The target is a NUDIX domain-containing protein from Halocatena marina: MGKNACPTCTVHIFHVPCPCAGVAVRKEATVLLIQRASPPYQGTWALPGGVIEYGESPDEAATRELREESNLTVSPTDLTLTSTRGWNDEVDDPYDVSTVRVCFGVSRVQTTGEPKAGADVQAVRFWSPKKSKRSYNRVS

Our starting design is a 67-residue minibinder: MRLRMTLKINSKGKKKELSEVAEVDEDTDEVDVDLFVRLLEAAWGMFTDLGGIFLEDDDIEIEIEEE

The predicted pose of the binder on its target:
């Protein structure tokens, strides 16, 4: 539903969230993260994933991004849907972009290839949360 | 049992916090990684649009507590 229409041509302009898909590849009690190589957000760690392209289903986008970012291959049909997320940012965030994200999971053993950073990624690593009943863990 | 995992990130003075809860028979490493993944799924877009969640140098706390 658009909030604005051109007063001259009556074309509706729709303000829509960016559709994204991602995948958590689990290896035992760790999960694969990728470290972004390019602005914006260079150096940050995140789940593999990205924008769903025109003509793609979410599972196709997730597998394409996984292959491009980490060199791992998996059939889209082997992915398990784990969540769908909507995201609303606060108005003072300089990157105030609303997203809709379809999230998948898969085991490392269902993938093929060796983890290797892609062109837009500077590192890939399996991370574990350090279990603690204390107030601090270091993500490694 | 009911476990809550809380992810706290301080990135150059900007503080963010999220929690996820799971109903489980026991706290295991697999439960911990499942909760961590759910936090990462929820956090995507809160701190950095299009997929960045944290920097290696960020102050990161992960708390796990039974409720």
């Amino acid at each position: 539903m658009g909030k604005n229409a051109c007063p001259t041509c009556t074309v509706h302009i729709f303000h829509v969230p960016c559709p994204c898909a991602g995948v958590a590849v689990r290896k035992e009690a760790t999960v694969l993260l990728i470290q972004r190589a390019s602005p914006p957000y260079q150096g940050t760690w995140a789940l593999p994933g990205g924008v769903i392209e025109y003509g793609e289903s979410p599972d196709e986008a997730a597998t394409r991004e996984l292959r491009e970012e980490s060199n791992l291959t998996v059939s889209p049909t082997d992915l398990t849907l784990t969540s769908t997320r909507g995201w609303n940012d606060e108005v003072d965030d300089p990157y105030d972009v609303s997203t809709v994200r379809v999230c998948f999971g898969v085991s490392r053993v269902q993938t093929t290839g060796e983890p290797k950073a892609g062109a837009d990624v500077q590192a890939v690593r399996f991370w574990s949360p350090k279990k603690s009943k204390r107030s601090y863990n270091r993500v490694s | 049992m009911r476990l809550r995992m809380t992810l706290k990130i301080n990135s150059k003075g900007k503080k963010k916090e999220l929690s996820e809860v799971a109903e489980v028979d026991e706290d295991t490493d697999e439960v911990d990684v499942d909760l961590f993944v759910r936090l990462l799924e929820a956090a995507w877009g809160m701190f950095t649009d299009l997929g960045g969640i944290f920097l290696e140098d960020d102050d990161i706390e992960i708390e796990i507590e039974e409720e």

Every structure and outcome we discuss is predicted, and nothing has been measured.

The site consists largely of strands. The binder's first helix lays Phe36 and Val37 against target Val31, while its Glu41 reaches target Thr82, Ser83 and Arg85. A long binder loop follows, placing Trp44 by target Cys20 and Arg101 and pairing its backbone with target Trp45. The binder's last strand meets target Pro129 and Lys131.

We compare each mutant with the reference, the best design so far, and keep its substitutions only if it improves on that design.

## Mutant 1: D32W and R38W

With D32W and R38W in the helix, the design is expected to be a weaker binder. Binder Trp32 rests on target Pro129, which the aspartate only grazed, but position 38 loses its backbone hydrogen bond to target Arg85. The binder also shifts, perhaps to accommodate the bulky rings, though we cannot separate their effects.

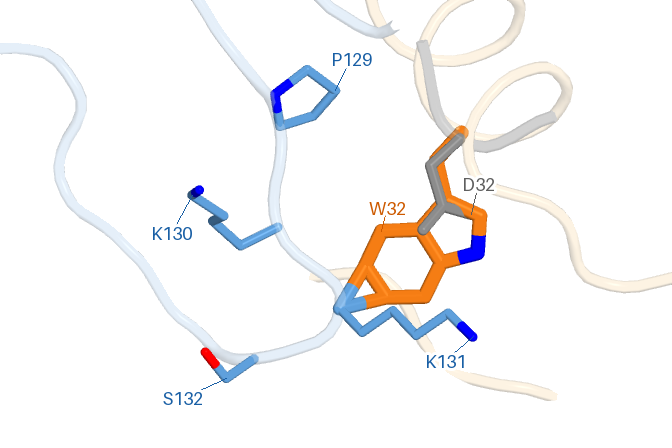
D32W near target Pro129 and Lys131, with the old side chain gray, the new one orange and target residues blue. Throughout, dashed lines are the polar contacts of just the one model drawn; the text follows the consensus of the predictions, so the two can differ.

## Mutant 2: E41R

The helix substitution E41R is computed to be strongly unfavorable. Binder Glu41 hydrogen-bonds to target Thr82 and Ser83 and forms a salt bridge with Arg85. In a shifted pose, arginine keeps Thr82 and reaches the backbone of target Phe104, but gives up Ser83 and Arg85. A site lined by hydroxyls and an arginine probably prefers a negatively charged hydrogen-bond acceptor.

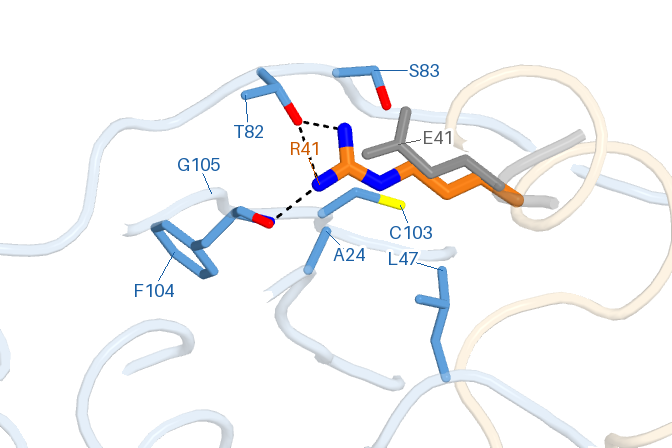
E41R among target Thr82, Ser83, Cys103 and Phe104.

## Mutant 3: V37D and L40M

Pairing V37D with L40M gives a design far inferior by the score. In the reference helix, Val37 sits against target Ala24 and Val31, and Leu40 against target Leu47. The mutant cannot be placed reliably, so we have no new contacts to read. Burying aspartate in a hydrophobic patch is a plausible cause, although methionine may contribute.

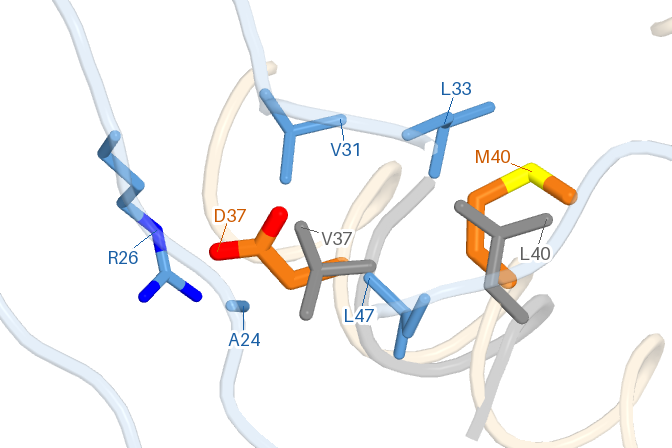
V37D and L40M laid onto the reference pose, near target Ala24, Val31 and Leu47.

## Mutant 4: E41S and E56K

Next come E41S and E56K, and we expect a much weaker binder. Binder Ser41 still touches target Cys103 but makes none of glutamate's polar contacts, presumably being too short. In the binder's loop, Lys56 loses the salt bridge to target Arg125 and finds no lasting partner. Either loss could matter.

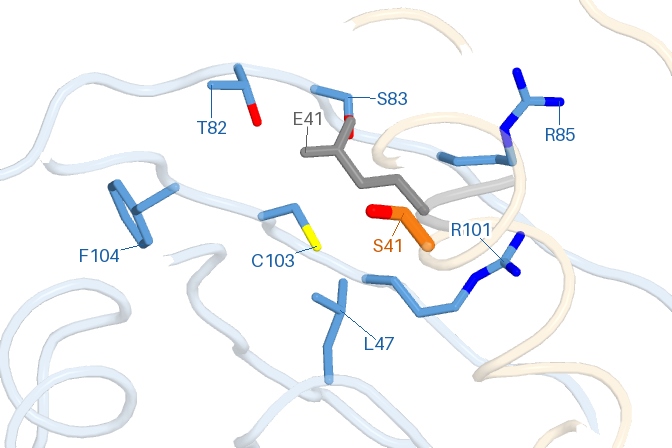
E41S beside target Thr82, Ser83, Arg85 and Cys103.

## Mutant 5: M46K and E56D

The loop substitutions M46K and E56D are computed to be about neutral. Binder Lys46 forms a salt bridge with target Asp89, where methionine had no regular partner. Binder Asp56 lets go of target Arg125, but its neighbor Asp57 takes over that bridge, which may cushion the change. New contacts need not add up to a better design, and we keep the starting reference.

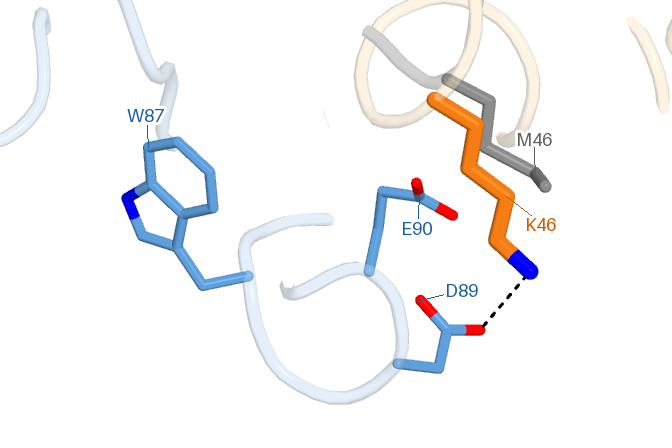
M46K near target Trp87, Asp89 and Glu90.

## Mutant 6: L55Y

L55Y, alone in the loop, is superior by the score and gives us a new reference. Tyrosine lies against target Gly43 and Thr44, just as leucine did, and its flat ring may cover them better. Elsewhere, binder Leu50 gains packing against target Arg36, and binder Ile62 a backbone hydrogen bond with target Lys133. The credit belongs to L55Y, though the contacts do not settle why.

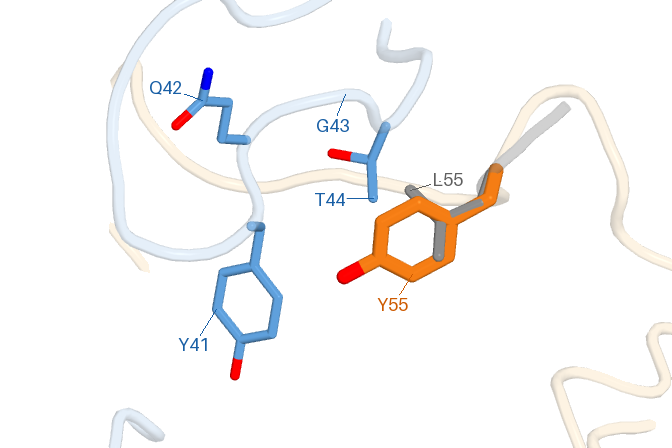
L55Y alongside target Gly43 and Thr44.

## Mutant 7: I53S

Adding I53S to this reference is predicted to weaken binding. In the loop, binder Ile53 touches target Ala46 and pairs its backbone with target Trp45. Serine trades both for a hydrogen bond to target Arg36. The hydrophobic side chain may therefore help hold the backbone where it can pair.

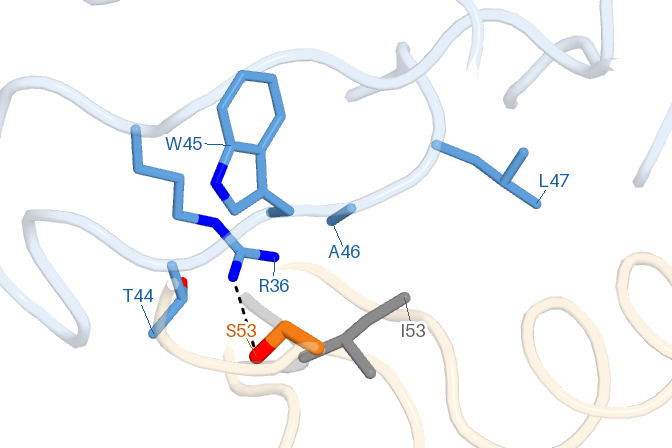
I53S near target Arg36, Trp45 and Ala46.

## Mutant 8: F47L

F47L is about level with the reference by the score, and we leave it behind. Neither side chain at this loop position contacts the target consistently. Notice that the Leu50 and Ile62 contacts the binder gained with L55Y disappear here at no evident cost, so they may not explain that earlier gain.

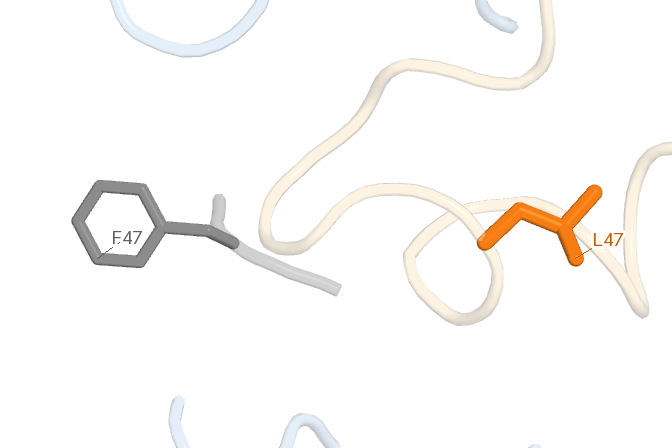
F47L, with the old binder laid onto the new pose and no target residue close enough to draw.

## Mutant 9: I62A and E67R

Together, I62A and E67R are computed to be unfavorable. In the binder's last strand, Ala62 retains contact with target Ser132 but loses isoleucine's packing against Pro129 and its backbone bond to Lys133. The binder's terminal residue 67 has no stable partner in either form. That points toward the trimmed side chain at 62, without isolating it.

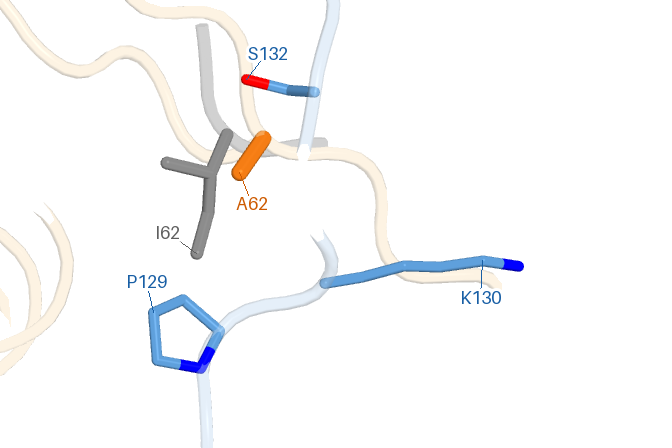
I62A beside target Pro129 and Ser132.

## Mutant 10: W44I and G51E

The loop pair W44I and G51E yields what is expected to be a weaker binder. Binder Trp44 spreads across target Cys20, Ala21, Gly22, Gly49, Arg101 and Cys103, whereas isoleucine reaches only Leu47 and Arg101. Binder Glu51 gains contact with target Tyr41, where glycine just brushed target Ala46. Losing the broad ring probably hurts, and so might losing glycine's flexibility.

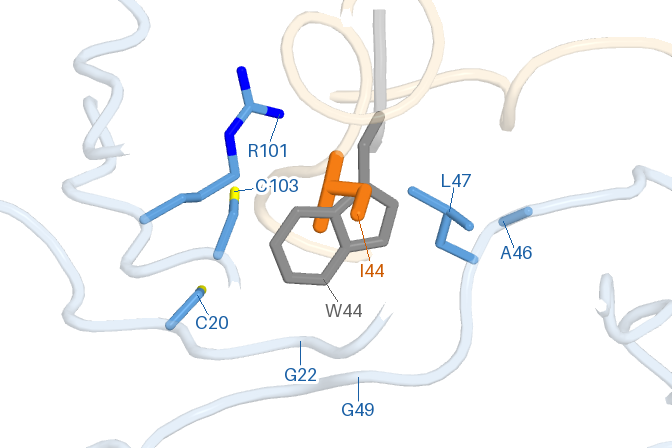
W44I among target Cys20, Gly22, Leu47 and Arg101.

## Mutant 11: D27I and I53L

D27I with I53L comes out inferior by the score. Binder Asp27, in an earlier loop, forms a salt bridge with target Arg134 and a hydrogen bond with Tyr136, and isoleucine can offer neither. Binder Leu53 preserves the backbone pairing with target Trp45 but slips off Ala46. Both the missing charge and the altered branching could contribute.

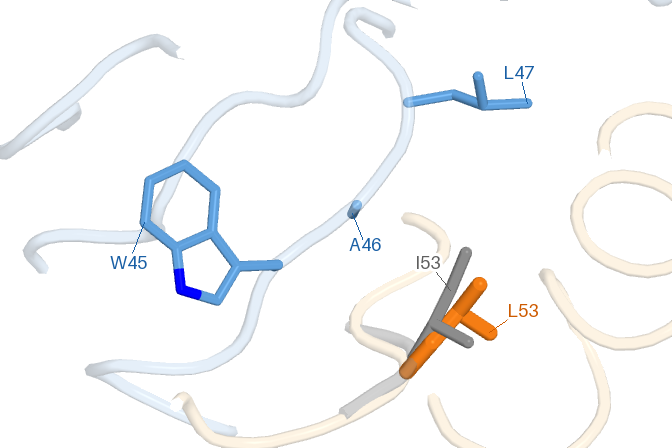
I53L next to target Trp45, Ala46 and Leu47.

## Mutant 12: D32E and E41K

Back in the helix, D32E and E41K are computed to be highly unfavorable. Binder Lys41 keeps target Thr82 and Cys103 but loses Ser83. Binder positions 32 and 27 both switch their salt bridges from target Arg134 to Arg138. Our earlier E41R result makes the charge reversal the likelier cause, although the rearrangement may add to it.

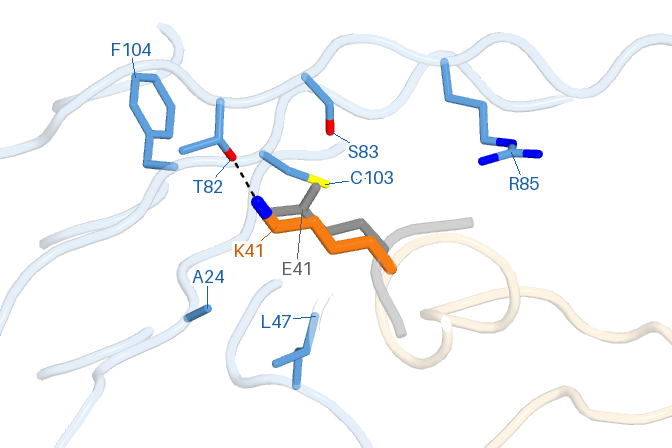
E41K near target Thr82, Ser83 and Arg85.

## Mutant 13: E41R

E41R, now on the Tyr55 background, is again expected to make a far weaker binder. Arginine exchanges the hydrogen bond to target Ser83 for one to the backbone of target Phe104. In this reference, binder Glu41 has no salt bridge to target Arg85, so losing that bridge cannot be the whole explanation. The fit to the hydroxyls and the local charge probably matter too.

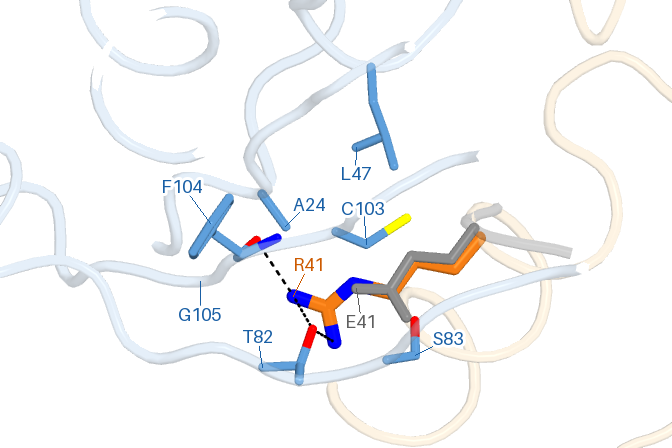
E41R beside target Thr82, Ser83 and Phe104.

## Mutant 14: M46R and I64V

With M46R and I64V, we expect a stronger binder, and both join L55Y in the reference. In the last strand, binder Val64 keeps isoleucine's contacts with target Arg134 and Ser135, adding packing against Lys131 and a backbone bond with Lys133. Binder Asp32 also gains a salt bridge to target Lys131. In the binder's loop, Arg46 only skims target Arg101, whereas methionine lay against target Glu90. Valine suits strands and may allow closer pairing, but neither substitution is tested alone.

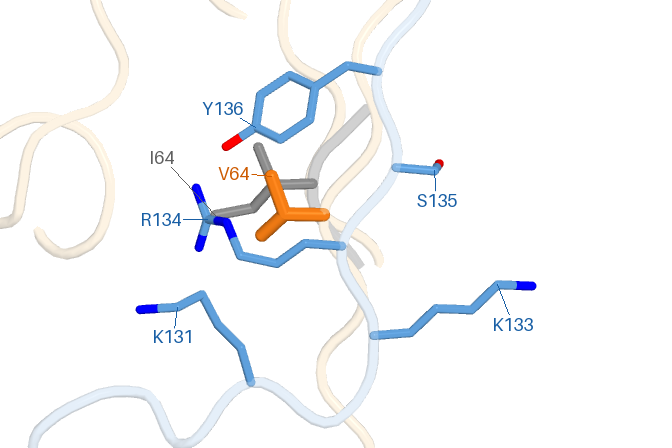
I64V along target Lys131, Lys133, Arg134 and Ser135.

## Mutant 15: I53S

On the updated reference, I53S is far inferior by the score. This time serine hydrogen-bonds to target Thr44 and stays against Ala46, yet the backbone pairing with target Trp45 is lost again. That shared loss suggests that a new polar contact is a poor replacement for a properly seated loop.

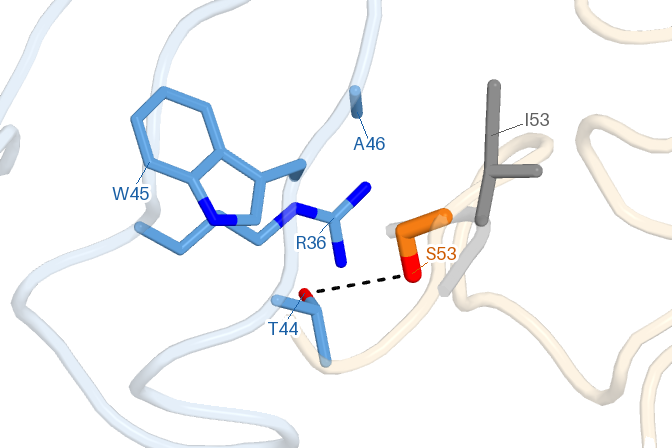
I53S among target Thr44, Trp45 and Ala46.

## Mutant 16: E65L and E67N

At the binder's tail, E65L and E67N are computed to be very unfavorable. The glutamates only graze target Ser135 and Asn137, and their replacements only graze target Asn137 and Val139. Still, the binder moves, and its Phe36 leaves target Trp127 and Ser128. Removing negative charge near a basic stretch of the target might matter, but the local contacts do not explain so large an effect.

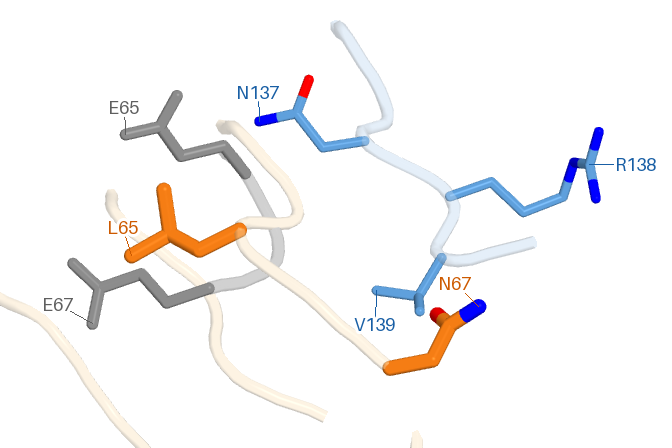
E65L and E67N near target Asn137, Arg138 and Val139, with the old binder laid onto the new pose.

## Mutant 17: W44P

The loop substitution W44P is expected to give a weaker binder. Proline abandons the whole surface that tryptophan covered, including target Cys20, Gly22 and Arg101, and touches target Trp87 in an altered pose. As with isoleucine, a smaller side chain seems unable to fill this patch, and proline may also reshape the loop.

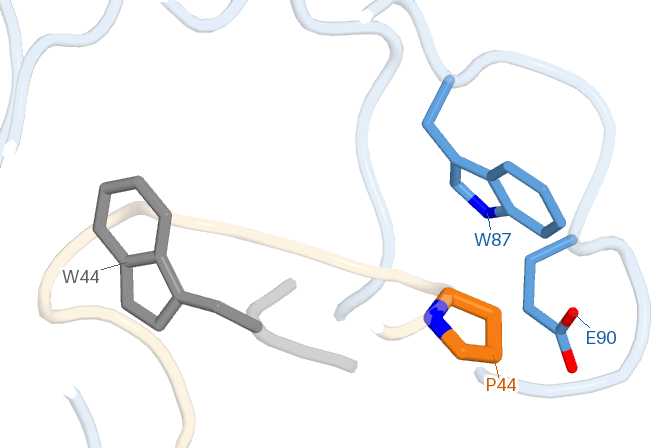
W44P near target Trp87 and Glu90, with the old binder laid onto the new pose.

## The resulting design

Our best design carries M46R, L55Y and I64V, and is far superior to the start by the score, with a confidently predicted interface.

Here is its sequence: MRLRMTLKINSKGKKKELSEVAEVDEDTDEVDVDLFVRLLEAAWGRFTDLGGIFYEDDDIEIEVEEE

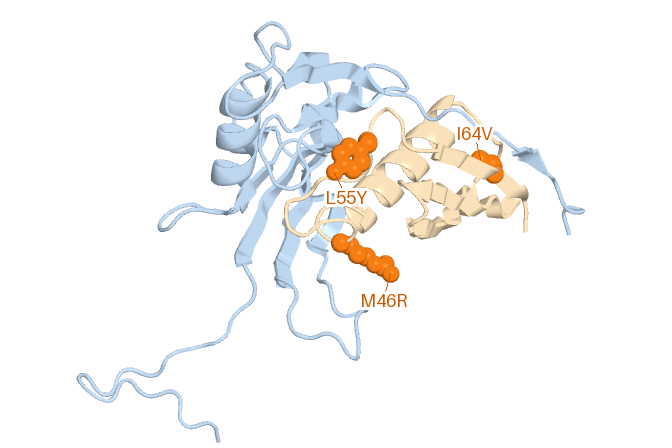
The whole complex, with the target pale blue, the binder pale orange and the M46R, L55Y and I64V side chains as orange spheres.

So what does this target want? In the binder's helix, the predictions favor glutamate at 41, facing target Thr82 and Ser83: every mutant that replaces it fares far worse. Hydrophobic Phe36 and Val37 cover target Val31, where a charge looks risky.

In the binder's long loop, they favor a broad tryptophan at 44, isoleucine at 53 with its backbone paired to target Trp45, and tyrosine at 55 over target Gly43 and Thr44. An acidic residue at 56 or 57 can serve target Arg125.

Along the target's stretch from Pro129 to Ser135, the favored design pairs a strand bearing Ile62 and Val64, supported by its Asp27 and Asp32 against nearby basic residues. Val64 shares its credit with binder Arg46.

The predictions argue most directly against a positive charge at binder position 41, serine at 53 and proline at 44. They also caution against replacing both Glu65 and Glu67, however lightly these touch the target.